Engineer: The target is a nuclear transport factor 2 family protein from Sphingomonadaceae. Its site spans strands, neighbouring loops and part of a helix.

Target sequence: MDPVQTLLAIEAIRNLKARYFYCLDTKDWDGFTQVWAPQMAHEMIAEQQKIAGPREDFVAYVAKALAGVVTVHHGHNPQIEITSPTTARAIWPFVDRLKPGPQAHPGAPELIGYGHYHETYEKSEEAGWQIKTQLVTRLRLDRPGAPGFDHAV

Starting antibody Fv: VH: EVQLVESGGGLVQPGGSLRLSCAASGFTISDYSMHWVRQAPGQGLEWVAYINLKERYASYADSVKGRFTISADTSKNTAYLQMNSLRAEDTAVYYCARPQGPIYSREYTGGLAYWGQGTLVTVSS VL: DIQMTQSPSSLSASVGDRVTITCRASQSILYNLAWYQQKPGKAPKLLIYSADDLQSGVPSRFSGSRSGTDFTLTISSLQPEDFATYYCQQYNGLWPPYTFGQGTKVEIK

Backbone model:
Amino acid sequence: MDPVQTLLAIEAIRNLKARYFYCLDTKDWDGFTQVWAPQMAHEMIAEQQKIAGPREDFVAYVAKALAGVVTVHHGHNPQIEITSPTTARAIWPFVDRLKPGPQAHPGAPELIGYGHYHETYEKSEEAGWQIKTQLVTRLRLDRPGAPGFDHAV
Amino acid sequence: EVQLVESGGGLVQPGGSLRLSCAASGFTISDYSMHWVRQAPGQGLEWVAYINLKERYASYADSVKGRFTISADTSKNTAYLQMNSLRAEDTAVYYCARPQGPIYSREYTGGLAYWGQGTLVTVSS
Amino acid sequence: DIQMTQSPSSLSASVGDRVTITCRASQSILYNLAWYQQKPGKAPKLLIYSADDLQSGVPSRFSGSRSGTDFTLTISSLQPEDFATYYCQQYNGLWPPYTFGQGTKVEIK
């Protein structure tokens, strides 16, 4: 594959992931839908979330789950590999923070998560690069201000 | 072999307190979430509470929030349910239960694969 | 909270019958649903997790499926030992509760 085309694909995928975070954190669900391939798979191991099928099902789920929750997602330092003119994969380290508002999950602490997105991408003529599969692994999940409950820690 | 053994049930008057224990063997409780599920006589199952020791987080059903406290002692590999301000509707068999896999593993699901035998709590004057 | 509406509340069937039990979630829970079997005086036993994955040691006549927010437990050929009460449970999201359906009692005709 031509080196210039490879670099352009890498930059397009960086912009795609930036749109993913922006749409997610601003609750732009129409924009969030467009970052996904029409048929997709998503899994978050620590949260026991797994779904495959139409992107609209996943987006509807996320919209409901994050209603009234202020979120901040930052991914960075990606390892991006273009595997063909229309396919790619990446690993994104991330940190996220989820803070429920007064009406969403009253009294629940903020969540601060650390982990990696493991993603694959497909390029279509109509939509460009989109996320095809996403696996989220967590290294750590903190709940600041939650009561301590283990005397041996 | 994974085993969970509940104890501490009994007869108590309304407004009273009891502490249930769930002694675990065959695994380390700090690697798993631990759950309490209850069943009133002739009724269905009701999720009561869980504790996630890695995240130092506990959560409760609305029916018991503010009255029950779940905790654990990792040195004894034992989870606890402190039940205060008991009411007649708290009368039930109380089970402790554990999911299939460790927290953050690919084997982790919310399906409760291991259950104790249950301990009966009766709240009656 | 997510409500799980289980139906029917009871049913009668003969050995060899195909039995179906349904649960409906009040909102999307993806695949985060488990099915349990409970016999009188015993603790519940996990049958199905993740909506359609069979727990180890559970006979292959049991299966689960999902269509949107509708979930089905199927027993393809009812056996005498399948006479029990069945519960679904959702375990969706980062914030509990993880609610159960009301139960379905399966009785032999």

Analyst: Every structure and binding outcome here is computed, not measured. Numbering runs sequentially along each chain, and binder residues are marked heavy or light. Each variant is compared with the template, the best design so far.

Engineer: Rate heavy E55H, in CDR-H2, as positive, negative or null for affinity.

Analyst: Strongly negative, by prediction. The glutamate rests against target L141 and forms a salt bridge with target R143. Histidine lacks that negative charge, which may be why no reliable binding pose emerges.

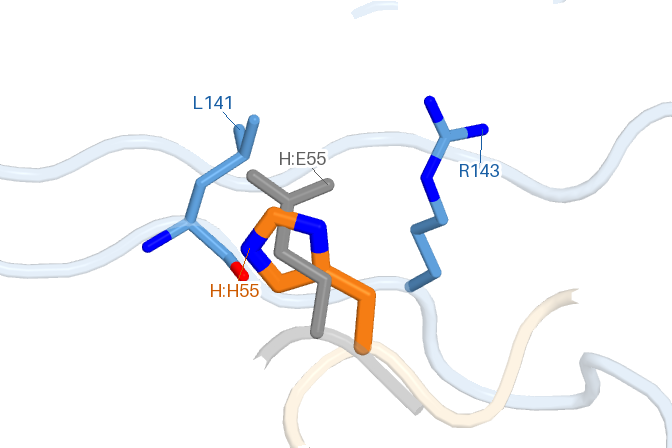
Heavy E55H beside target L141 and R143, with the old side chain gray, the new one orange and target residues blue. These views use one predicted model apiece and draw its polar contacts as dashes; the text goes by what most predictions agree on, which may be fewer bonds.

Engineer: If heavy Y57L, in the same loop, were built, would it beat the template?

Analyst: Probably not; it is predicted to fall far short. Tyrosine lies against target P109 and R143, while the leucine variant cannot be placed with confidence. A flat ring may suit those surfaces better than a branched chain.

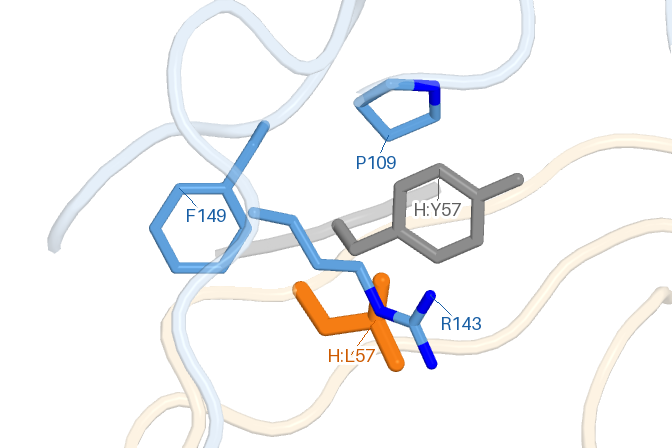
Heavy Y57L with target P109, R143 and F149.

Engineer: Is it correct that heavy G110L, in CDR-H3, outperforms the template?

Analyst: No, it is predicted to underperform. The backbone hydrogen bond to target Q48 survives, and leucine adds packing there, so the contacts don't explain the drop. Perhaps the loop needs glycine's flexibility.

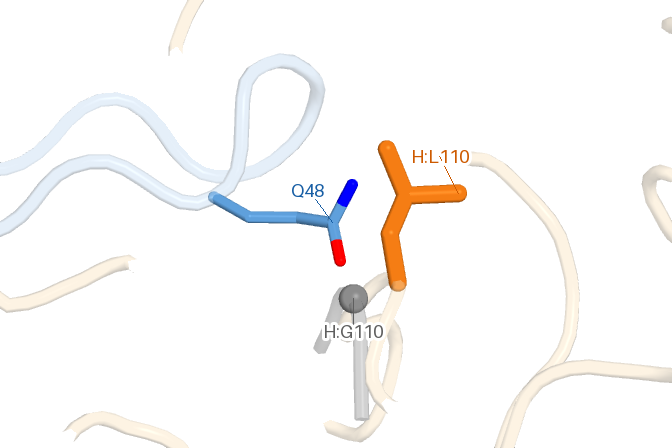
Heavy G110L beside target Q48.

Engineer: Can you tell me whether light W95E, in CDR-L3, improves or worsens binding?

Analyst: It greatly worsens predicted binding. Tryptophan nestles against target V69, P100, H105 and L111. Glutamate yields no dependable pose, plausibly because it brings a charge and less surface to a largely nonpolar patch.

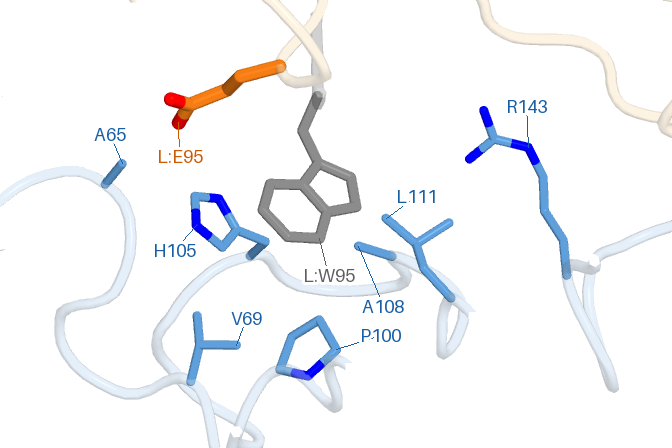
Light W95E among target residues including V69, P100, H105 and L111.

Engineer: Is heavy N52Y, in CDR-H2, predicted to strengthen or weaken binding?

Analyst: Predicted to weaken it sharply. Asparagine only grazes target F149, yet with tyrosine the complex becomes uncertain. That faint contact explains little; the larger ring may disturb the loop.

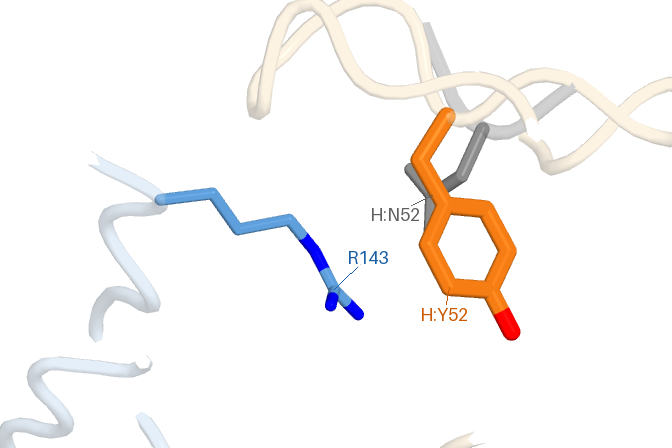
Heavy N52Y near target R143.

Engineer: Would you expect heavy E55M to loosen the binder's hold?

Analyst: Yes, the modelled hold loosens greatly, with no trustworthy pose. Methionine could in principle pack against target L141, but cannot form the salt bridge to target R143. Together with histidine's result, this suggests the charge matters.

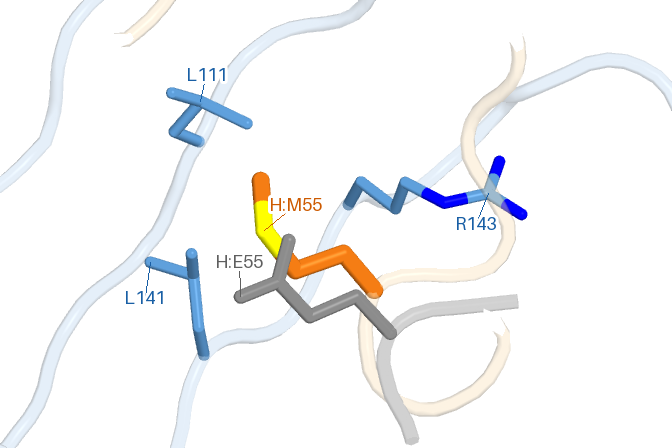
Heavy E55M with target L111, L141 and R143.

Engineer: How would you rate heavy Y108N, in CDR-H3, for affinity?

Analyst: Positive, by prediction, so this variant becomes the template. Tyrosine leans on target Q48, whereas asparagine only brushes it. Reduced contact doesn't explain a gain, though a small polar residue may fit more easily.

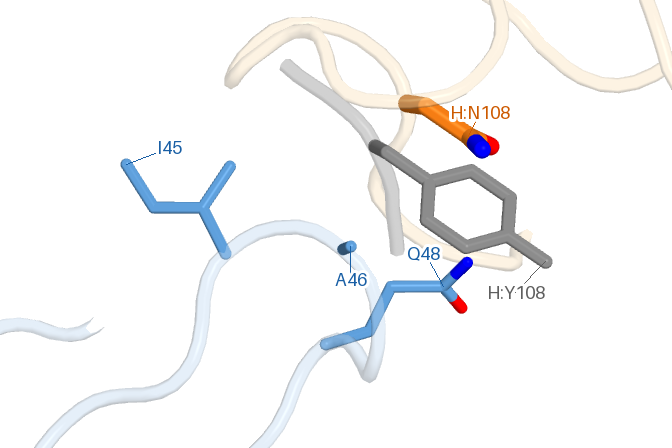
Heavy Y108N with target I45, A46 and Q48.

Engineer: Suppose heavy R56Y and Y57E, in CDR-H2, were combined with heavy N108L. Would that beat the template?

Analyst: Probably not; predicted binding is far worse. In the template, heavy R56 meets target F149, heavy Y57 meets target P109, R143 and A146, and heavy N108 grazes target Q48. The variant has no convincing pose. Losing the heavy Y57 ring is a plausible cause, but the substitutions aren't separated.

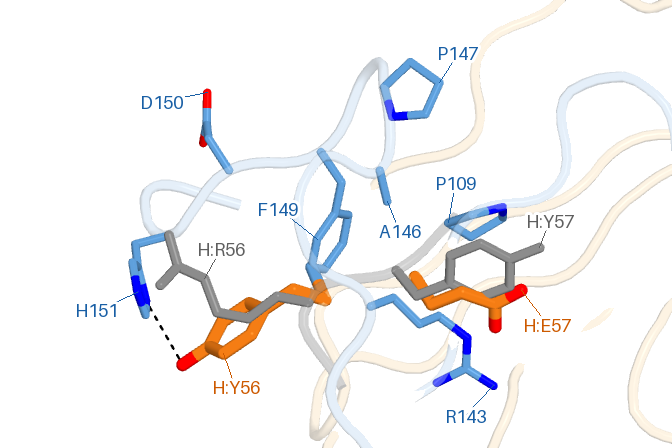
Heavy R56Y and Y57E with target residues including P109, R143, A146 and F149.

Engineer: Is it fair to say heavy N108R outperforms the template?

Analyst: No, its computed binding is weaker. Asparagine's light touch on target Q48 gives way to no lasting contact. Arginine, like tyrosine, may be too large here.

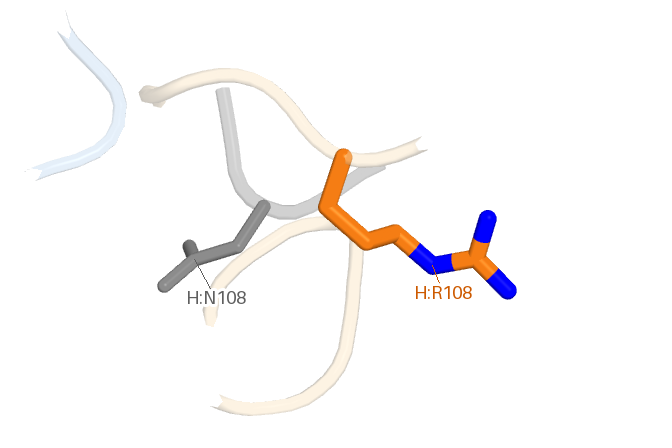
Heavy N108R, with the old binder laid onto the new pose and no target residue close enough to draw.

Engineer: Does heavy N108S improve or worsen binding?

Analyst: Neither; the prediction looks neutral. Serine trades the brush with target Q48 for a hydrogen bond to the target A46 backbone. Heavy T109 gains a hydrogen bond to target Q48, while light N32 loses packing against target Q49. These shifts may cancel, and the template keeps asparagine.

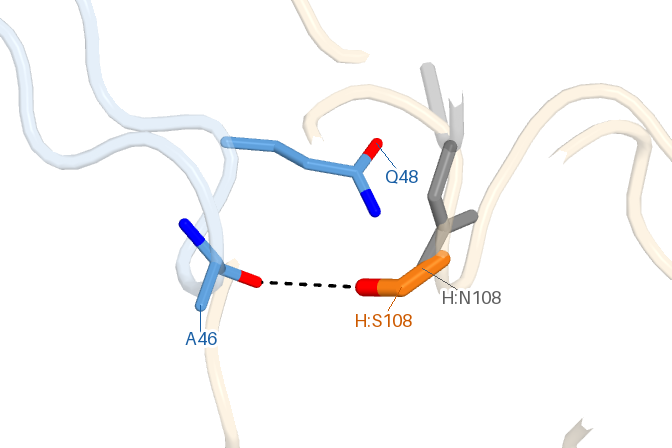
Heavy N108S with target A46 and Q48.

Engineer: Is heavy Y57A predicted to strengthen or weaken binding?

Analyst: Predicted to weaken it severely. Alanine still touches target R143 but loses target P109 and A146. As with leucine, the broad ring seems hard to replace.

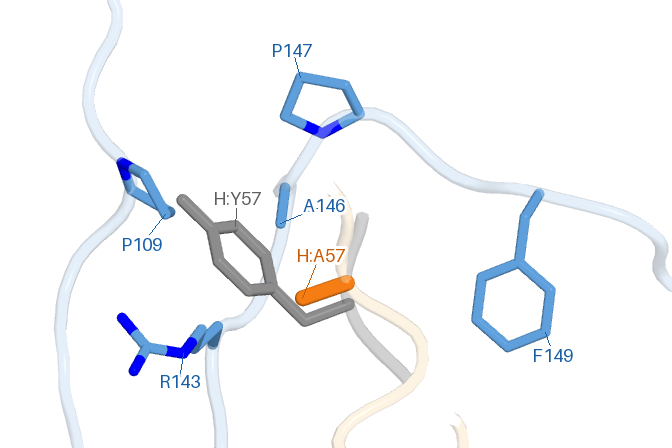
Heavy Y57A with target P109, R143, A146, P147 and F149.

Engineer: Would you expect heavy R106N, in CDR-H3, to loosen the hold?

Analyst: Yes, it is expected to loosen. Arginine forms a salt bridge with target E43 and lies along target I45; the shorter, neutral asparagine merely skims the latter. Heavy Y57 also loses target A146, and light N32 its hydrogen bond to the target Q48 backbone, so the cost may be distributed.

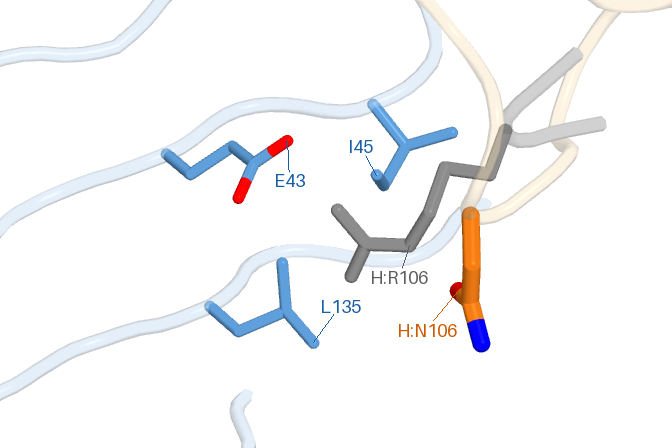
Heavy R106N with target E43, I45 and L135.

Engineer: Rate this combination for affinity: heavy L112F in CDR-H3, light L30G in CDR-L1 and light D53E in CDR-L2.

Analyst: Positive in the prediction, and all three enter the template. Heavy 112 makes no stable target contact before or after. Light L30G gives up packing against target Q49, K50, I51 and Y61, leaving only glancing contacts. Light D53E turns a faint touch on target K50 into a salt bridge, plausibly through longer reach.

Elsewhere, heavy N108 gains hydrogen bonds to the backbone of target I45 and A46, and light Y31 reaches target A52. Heavy R106 loses its salt bridge, and light N32 its bond to the target Q48 backbone. No single substitution can take the credit.

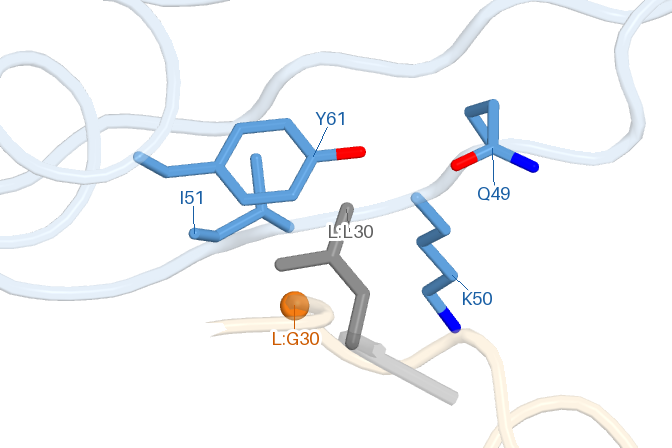
Light L30G with target Q49, K50, I51 and Y61.

Engineer: If light P97T, in CDR-L3, were built, would it beat the template?

Analyst: Most likely yes, by a large predicted margin, making it the template. Neither residue steadily contacts the target, but light W95 gains a hydrogen bond to the target P109 backbone. Heavy L53 loses its packing with target F149, and target Y61 loses packing from light S28 and a hydrogen bond from light N32. These exchanges hardly explain so large a gain; removing proline may let the loop settle differently.

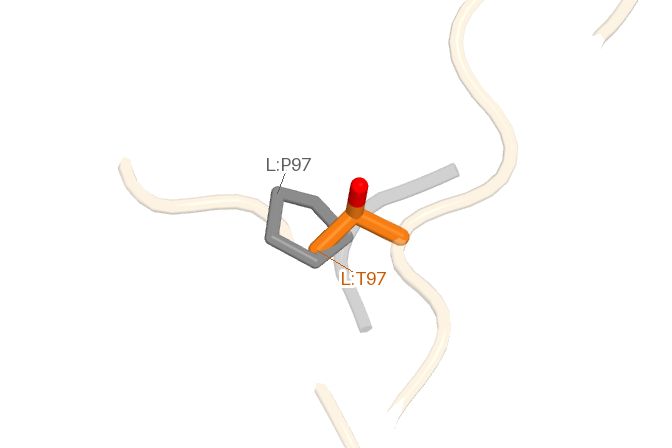
Light P97T, with no target residue near enough to draw.

Engineer: Which design is best overall?

Analyst: The one carrying heavy Y108N and L112F with light L30G, D53E and P97T. It is predicted to bind far better than the start, with a confidently modelled interface.

Its sequence: VH: EVQLVESGGGLVQPGGSLRLSCAASGFTISDYSMHWVRQAPGQGLEWVAYINLKERYASYADSVKGRFTISADTSKNTAYLQMNSLRAEDTAVYYCARPQGPIYSRENTGGFAYWGQGTLVTVSS VL: DIQMTQSPSSLSASVGDRVTITCRASQSIGYNLAWYQQKPGKAPKLLIYSADELQSGVPSRFSGSRSGTDFTLTISSLQPEDFATYYCQQYNGLWPTYTFGQGTKVEIK

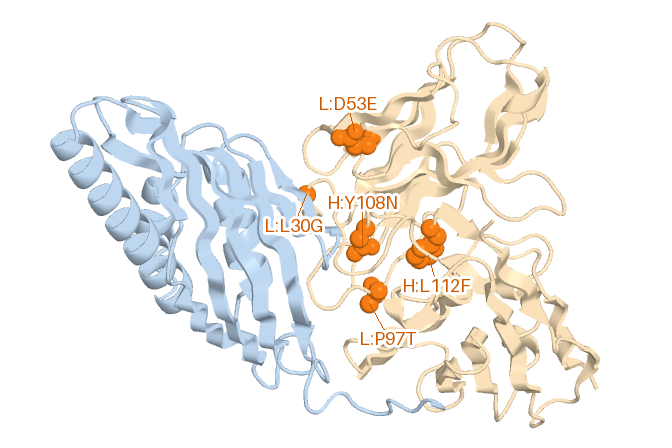
The final complex, with the target pale blue, the binder pale orange and side chains that differ from the start as orange spheres.

Engineer: What does this target want from a binder?

Analyst: The predictions favor an acid at heavy 55 facing target R143, tyrosine at heavy 57 against target P109 and R143, and tryptophan at light 95 on the patch around target P100 and L111. Near target Q48, they prefer a small polar residue at heavy 108, asparagine or serine, and glycine over leucine at heavy 110.

They also favor threonine over proline at light 97, and arginine over asparagine at heavy 106, although that salt bridge appears dispensable. Glutamate at light 53 pairs with target K50, but is supported only in combination. They argue against bulk at heavy 52 or 108, removing the charge at heavy 55, and giving up the rings at heavy 57 and light 95.